Side-chain replacements in a nanobody directed at a bacterial DUF4145 domain

A largely helical protein surface on which nonpolar side chains lie among acidic, basic and hydroxyl groups poses a mixed chemical problem. A binder gains by covering the nonpolar parts, but in doing so it strips water from their polar neighbours and must offer something in return. The site studied here was of this kind, and belonged to a bacterial DUF4145 domain-containing protein, of which the sequence below may represent a single domain.

Target sequence: MQGVMLGQLNTLKHDIENDLIFNLEKQTIGSVVADFLSLAKVSIEEKNKDVAAVLASAAIEDALKRYALLNGLEISEKKMDEVVNAIKSVGLLKGPQASLLSAYVKTRNKAFHAEWDNLETPEVKSLISFTEEFILKNLS

Starting nanobody sequence: QVQLQESGGGLVQPGGSLRLSCAASGTTFPPPLLGWYRQAPGKERELVASIDIKGNTYYAESVEGRFTISRDNVKNTLYLQMNSLKPEDTAMYYCRDFNDNSWGQGTQVTVSS

The two are predicted to dock like this:
Amino acid sequence: MQGVMLGQLNTLKHDIENDLIFNLEKQTIGSVVADFLSLAKVSIEEKNKDVAAVLASAAIEDALKRYALLNGLEISEKKMDEVVNAIKSVGLLKGPQASLLSAYVKTRNKAFHAEWDNLETPEVKSLISFTEEFILKNLS
Amino acid sequence: QVQLQESGGGLVQPGGSLRLSCAASGTTFPPPLLGWYRQAPGKERELVASIDIKGNTYYAESVEGRFTISRDNVKNTLYLQMNSLKPEDTAMYYCRDFNDNSWGQGTQVTVSS
């Protein structure tokens, strides 16, 4: 049962990520995330929580992969948990920031597993805010 | 798993006040987003208020201006100050850690003359 819904979500997520990653590569370094998060914020204002969650999830994943690449980590084809572990293993994040990242990855995983009824608008807004700060601090 | 324990519920007259507390244990770092839910008899559980680790808050329209959510990140404790209580605030109140999807057992608030 969940396998069919997860497969549909994975396909949508993949399509969104590919489009967003392509557009981000056309933009200047350090401000690439604005389109992801701007769309997520608009979706929140339009009361499309689930769309906002997908966009915010794609944004944090892209931000983490870009951060890893900028710091010389090899993360091609790696899953989100592998990227996070790679970042932590080389000491790139301090303890509090690493703990916050781990918690927000759990929120991202709810969108990935189609747990829409377990995602509230404040959770999605919190993920967007964290991702913005992460990008400003680490990718600008 | 994070364990959550609510306290501070009770019986109060309309217009009165209560302060709810929720102690979080089983974690070495303050949860990024905490909130209060309530469930009245025969109704669905609803989000009342939330607060993130930076202090950003959300309130349901029915409680805005009357309830104040706060947290102590050193003690890992979440609070809900409930003022100007009305009979429609009568419910079981639950603490939630959103990121870990953990719930407390609840504390009963009853507003009755």

All structures were predicted, and every effect on binding was a computational judgement of the modelled interface rather than a measurement. Residues were numbered sequentially along each chain, not by an antibody convention. Each mutant carried one replacement and was compared with the working design, meaning the best design up to that point. At the outset this was the starting nanobody, which could not be placed on the target with confidence.

1. The replacement L33→H, in CDR1 of the binder, was disfavored by the calculation. It exchanged an aliphatic side chain for a more polar imidazole ring. Neither the mutant nor the starting nanobody adopted a reliable binding geometry, so no particular contact could account for the difference. L33 was retained.

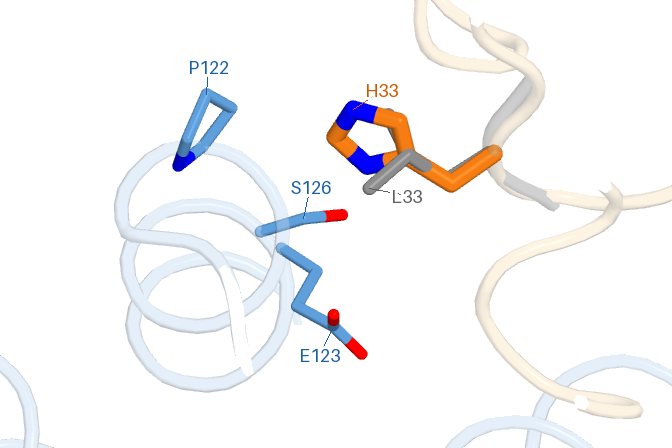
The binder replacement L33→H, with the old side chain in gray, the new one in orange, and target residues P122, E123 and S126 in blue. These views use one predicted model apiece and draw its polar contacts as dashes; the discussion ignores those that don't recur across predictions.

2. With Y58→D, in CDR2, predicted affinity increased greatly. Whereas the starting nanobody had no well-defined position on the target, the mutant was modelled with D58 in a salt bridge to target K125. A short carboxylate is a natural partner for a lysine ammonium group, and this pairing may have helped to fix the orientation of the binder, although removal of the bulky tyrosine could also have contributed. The mutant became the working design.

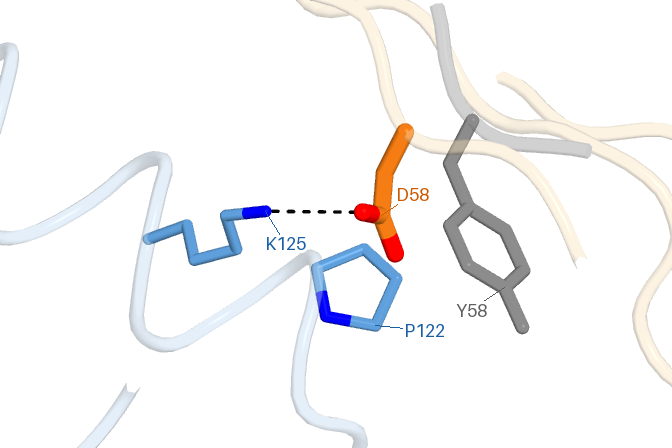
The binder replacement Y58→D, shown with target residues P122 and K125.

3. The modelled interaction became much stronger with K54→F, also in CDR2. The lysine had lain against target E133 and formed a salt bridge with it. The phenylalanine gave up that charge pair but still touched E133, and it also packed against target Y104, S129 and F130. Elsewhere, binder N99 gained a backbone hydrogen bond to target K106. Covering a partly aromatic patch with a ring was apparently worth more than the ion pair, and F54 was carried forward together with D58.

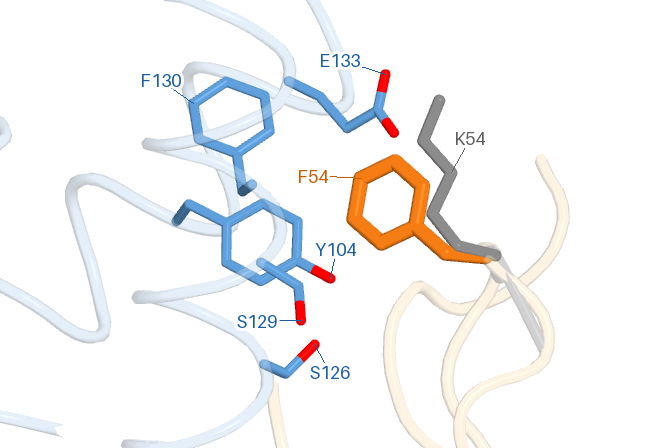
The binder replacement K54→F, shown with target residues Y104, S126, S129, F130 and E133.

4. The mutant F54→W performed about as well in silico as the working design. Tryptophan preserved the packing against target Y104, S129, F130 and E133, extended it to L100, and added a hydrogen bond to Y104. The patch therefore seemed able to accept a larger aromatic ring, but the extra contacts brought no evident advantage, perhaps because phenylalanine already covered the surface that mattered. F54 stayed in place.

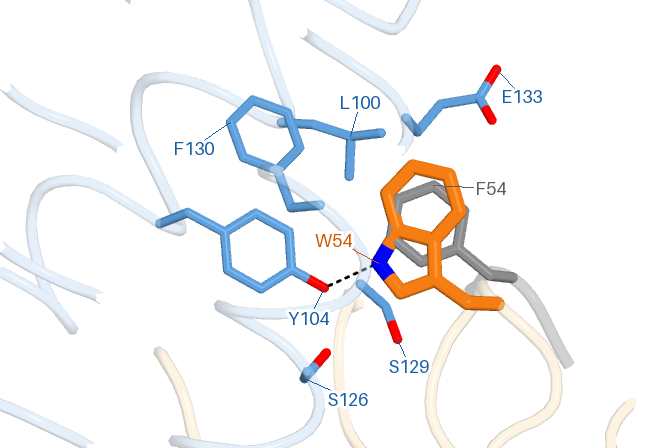
The binder replacement F54→W, shown with target residues L100, Y104, S126, S129, F130 and E133.

5. The CDR1 replacement L33→F was strongly disfavored by the calculation. Leucine had rested against target P122 and E123, and phenylalanine kept both contacts while also reaching S126. New contacts appeared between binder L47 and target E120 and between binder D58 and target P122. However, binder P32 lost target Y104, and binder F54 lost target S129 and E133. This pattern suggested that the larger ring tilted the nanobody toward one side of the site at the expense of the aromatic patch. Leucine, now preferred over both histidine and phenylalanine, was kept.

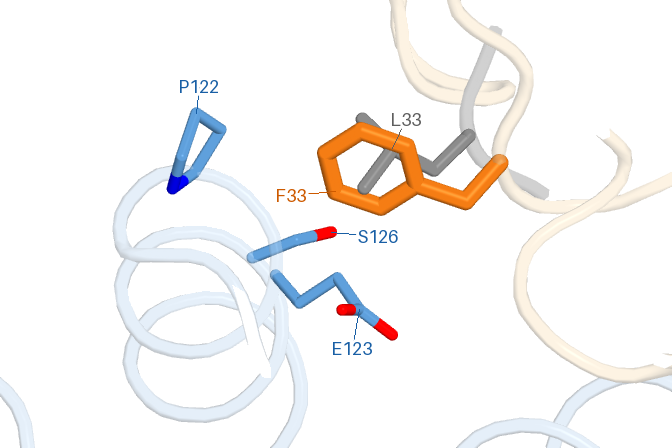
The binder replacement L33→F, shown with target residues P122, E123 and S126.

6. Predicted affinity decreased sharply with F98→K, in CDR3. Phenylalanine had packed against target E120 and E123, and lysine maintained those contacts while forming salt bridges with both glutamates. Binder Y37 also gained packing against target E120, as did binder D58 against target P122. The contacts alone did not explain the outcome. One possibility was that the new ion pairs failed to repay the cost of desolvating and immobilizing a flexible, charged side chain where a rigid nonpolar ring had been. The working design kept F98.

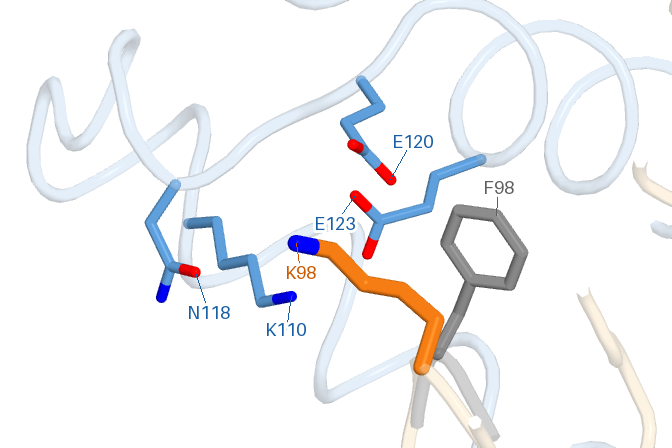
The binder replacement F98→K, shown with target residues K110, N118, E120 and E123.

7. The replacement I53→M, in CDR2, left the modelled interaction essentially unchanged. Both side chains lay against target L100. Binder D58 gained packing against target K125, while binder P32 lost its contact with target A103. The leucine on the target appeared to be served equally by a branched or an unbranched nonpolar partner, and I53 was retained.

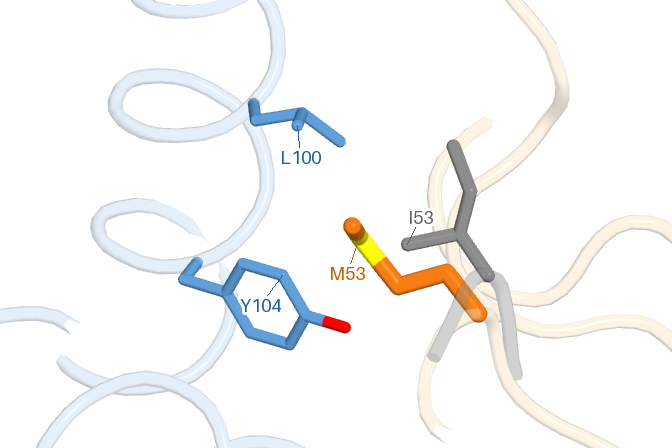
The binder replacement I53→M, shown with target residues L100 and Y104.

8. The CDR1 mutant F29→H was expected to bind about as strongly as the working design. Phenylalanine had covered target P96, S99 and L100, whereas the smaller histidine reached only P96 and S99. A more polar ring was thus tolerated here, possibly because target L100 had another nonpolar partner in binder I53. The replacement was not carried forward.

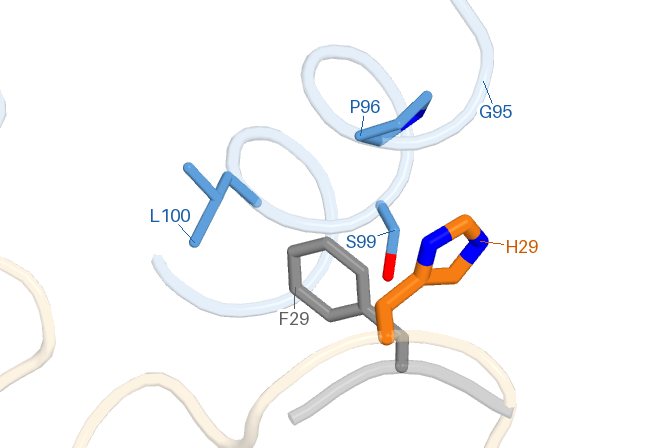
The binder replacement F29→H, shown with target residues G95, P96, S99 and L100.

9. With F54→V, the modelled interaction became much weaker. In place of the ring's packing against target Y104, S129, F130 and E133, valine made no persistent contact with the target. Binder D52 also lost its packing against target S126, although binder D58 gained some against target K125. Nonpolar character alone was evidently insufficient at position 54, most likely because valine was too short to reach the patch that phenylalanine and tryptophan had covered. F54 was kept.

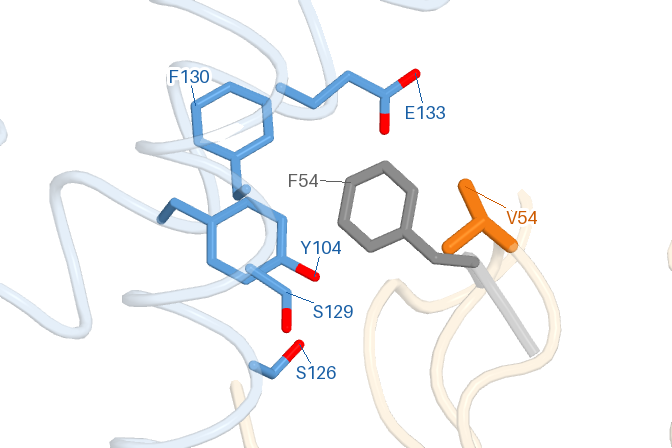
The binder replacement F54→V, shown with target residues Y104, S126, S129, F130 and E133.

10. The CDR3 mutant N99→I outperformed the working design in silico. Asparagine had touched target A103 and hydrogen-bonded to its backbone, and had made a backbone hydrogen bond to target K106. Isoleucine lost these bonds but packed more broadly, against target A103, Y104, K106 and E123, and made a backbone hydrogen bond to target K110. Its neighbours in the loop adjusted as well. Binder F98 lost contact with target E120 while gaining packing against P122 and its own backbone hydrogen bond to K110, and binder D100 formed a salt bridge with target K106. The branched hydrocarbon probably suited the alanine, the tyrosine ring and the methylene groups of the charged residues, reseating the loop in the process. I99 joined D58 and F54 in the working design.

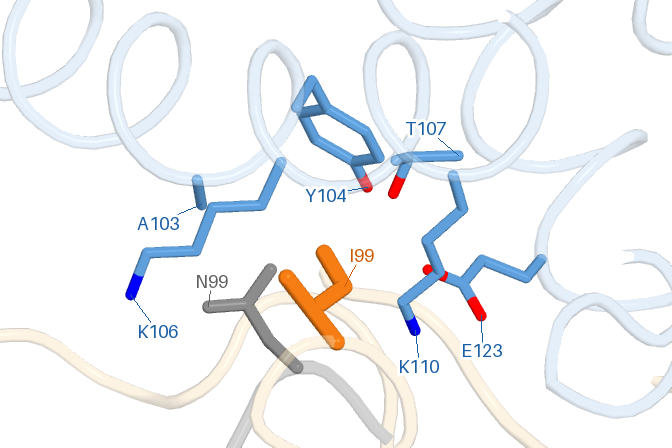
The binder replacement N99→I, shown with target residues A103, Y104, K106, T107, K110 and E123.

11. The mutant F54→L was expected to be a weaker binder than this new working design. Leucine stayed in contact with target S129 but not with Y104, F130 or E133. Taken with the lysine, valine and tryptophan variants, the result implied that position 54 needed a broad aromatic side chain to span the patch. Phenylalanine was again retained.

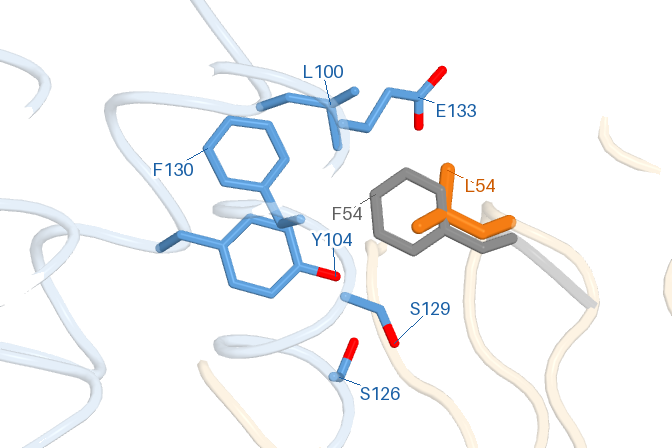
The binder replacement F54→L, shown with target residues L100, Y104, S126, S129, F130 and E133.

12. Predicted affinity was little affected by N56→T, in CDR2. Asparagine had formed a hydrogen bond with target S129, whereas the shorter threonine had no lasting contact with the target. That bond seemed to contribute little overall, as is common when water can satisfy the same groups. The working design kept N56.

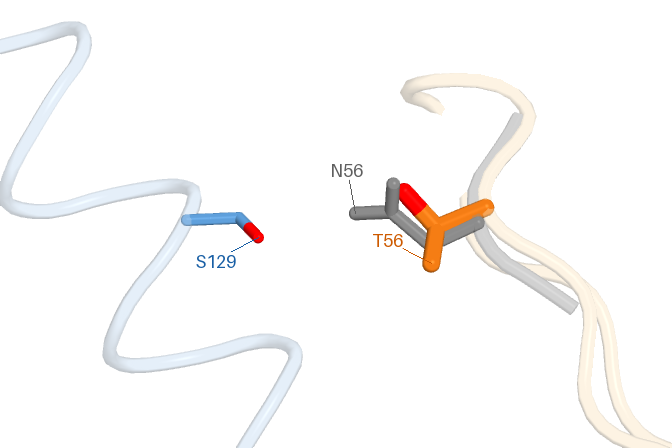
The binder replacement N56→T, shown with target residue S129.

13. The CDR2 mutant S50→L underperformed in silico by a wide margin. Serine and leucine both touched target P122, but with leucine present, binder L47 lost its contact with that proline, binder D52 lost its packing against target S126, and the salt bridge from binder D58 to target K125 disappeared. The larger side chain probably acted as a wedge against the rigid proline ring, holding nearby residues away from their partners. S50 was retained.

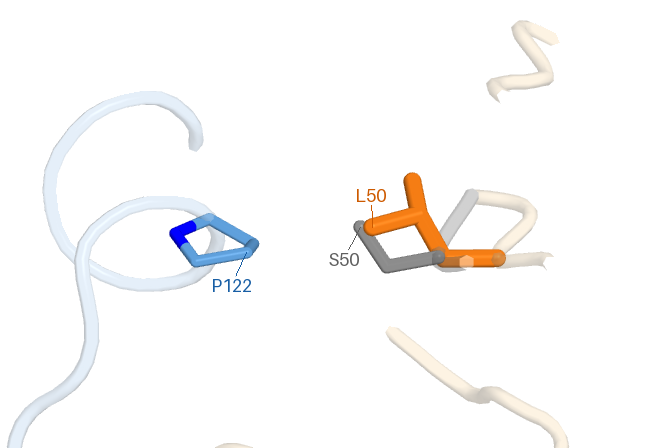
The binder replacement S50→L, shown with target residue P122.

14. The calculation was largely indifferent to D100→E, in CDR3. Glutamate preserved the salt bridge that aspartate had made with target K106 and added some packing against the same residue. The flexible lysine could presumably meet a carboxylate on either length of side chain. With no clear gain, D100 remained.

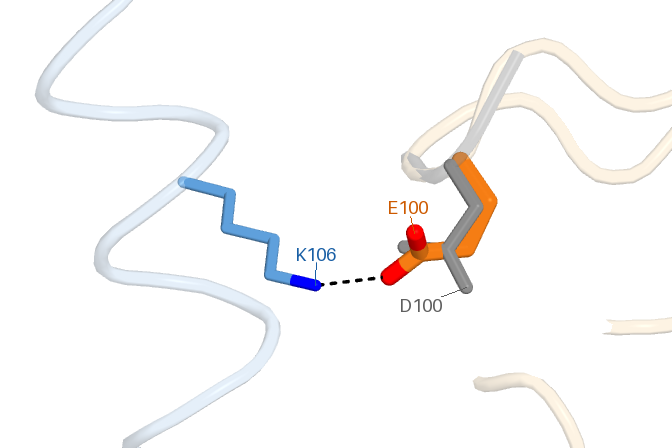
The binder replacement D100→E, shown with target residue K106.

15. With D52→N, in CDR2, predicted affinity decreased. Aspartate had both hydrogen-bonded to target S126 and packed against it, while asparagine kept only the hydrogen bond. Since the two side chains are nearly equal in size, the difference may have lain in the charge, a carboxylate generally being a stronger acceptor for a serine hydroxyl than a neutral amide. D52 was kept.

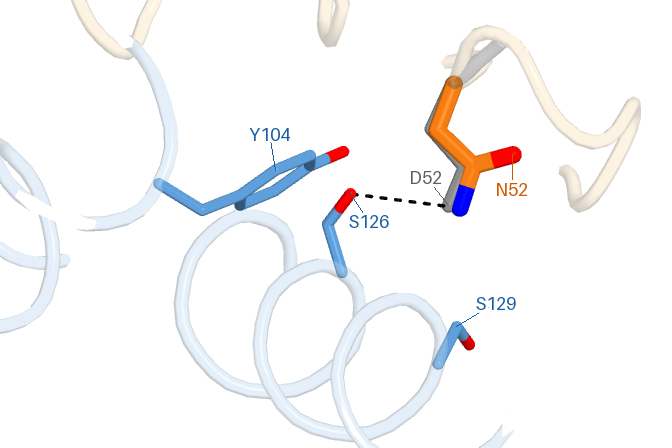
The binder replacement D52→N, shown with target residues Y104, S126 and S129.

16. The modelled interaction became weaker with F98→Y, in CDR3. Tyrosine still lay against target P122 and also touched E123, but the backbone hydrogen bond from this position to target K110 was lost. The adjacent binder residue I99 lost its own backbone bond to K110, along with its packing against target Y104 and E123. Accommodating the added hydroxyl appeared to displace the loop. Both lysine and tyrosine had introduced a polar group here, which suggested a preference for a wholly nonpolar side chain, and F98 was retained.

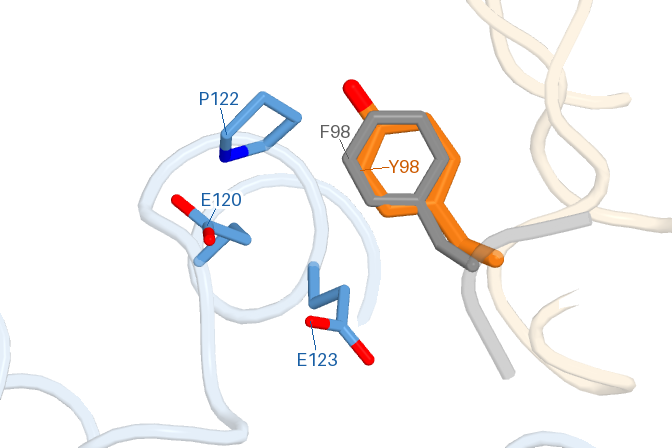
The binder replacement F98→Y, shown with target residues E120, P122 and E123.

The best design overall was the mutant from the tenth trial, which combined Y58→D, K54→F and N99→I. It was expected to be a much stronger binder than the starting nanobody, and its interface was predicted with confidence.

Final nanobody sequence: QVQLQESGGGLVQPGGSLRLSCAASGTTFPPPLLGWYRQAPGKERELVASIDIFGNTDYAESVEGRFTISRDNVKNTLYLQMNSLKPEDTAMYYCRDFIDNSWGQGTQVTVSS

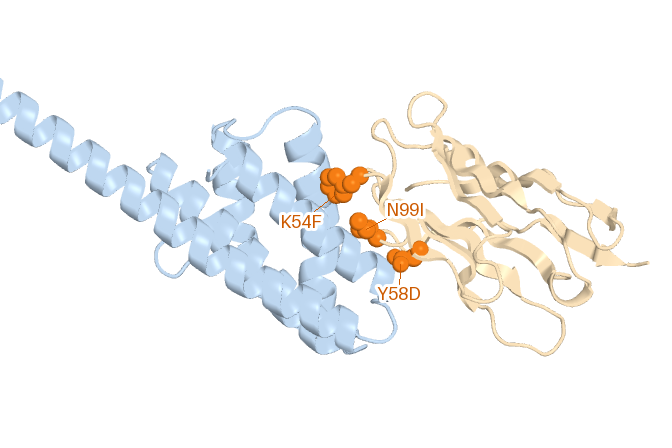
The whole final complex, with the target in pale blue, the binder in pale orange, and the side chains that differ from the start as orange spheres.

Taken together, the predictions favored an interface carried chiefly by CDR2 and CDR3. They called for an acidic side chain at binder position 58, opposite target K125, and an aromatic ring at position 54, either phenylalanine or tryptophan, across target Y104, S129, F130 and E133. At position 99 they favored isoleucine against target A103, Y104, K106 and E123, with phenylalanine beside it at position 98 and both residues making backbone hydrogen bonds to target K110. Around target P122, the preferred binder residues were leucine at position 33 and a small serine at position 50, with aspartate at position 52 engaging target S126.

Other binder positions were more permissive in the calculation: phenylalanine or histidine at 29, isoleucine or methionine at 53, asparagine or threonine at 56, and either acid at 100. Binder P32 and L47 supplied further packing, and binder Y37 and R96 made polar contacts with target E120, but none of these was varied. The predictions argued against added bulk beside target P122, histidine at position 33, lysine or aliphatic side chains at position 54, a neutral amide at position 52, and polar or charged groups at position 98. In general, they favored side chains that fitted their own patch of the target while leaving the key neighbouring contacts intact, and an added salt bridge or hydrogen bond was not enough in itself to raise predicted affinity.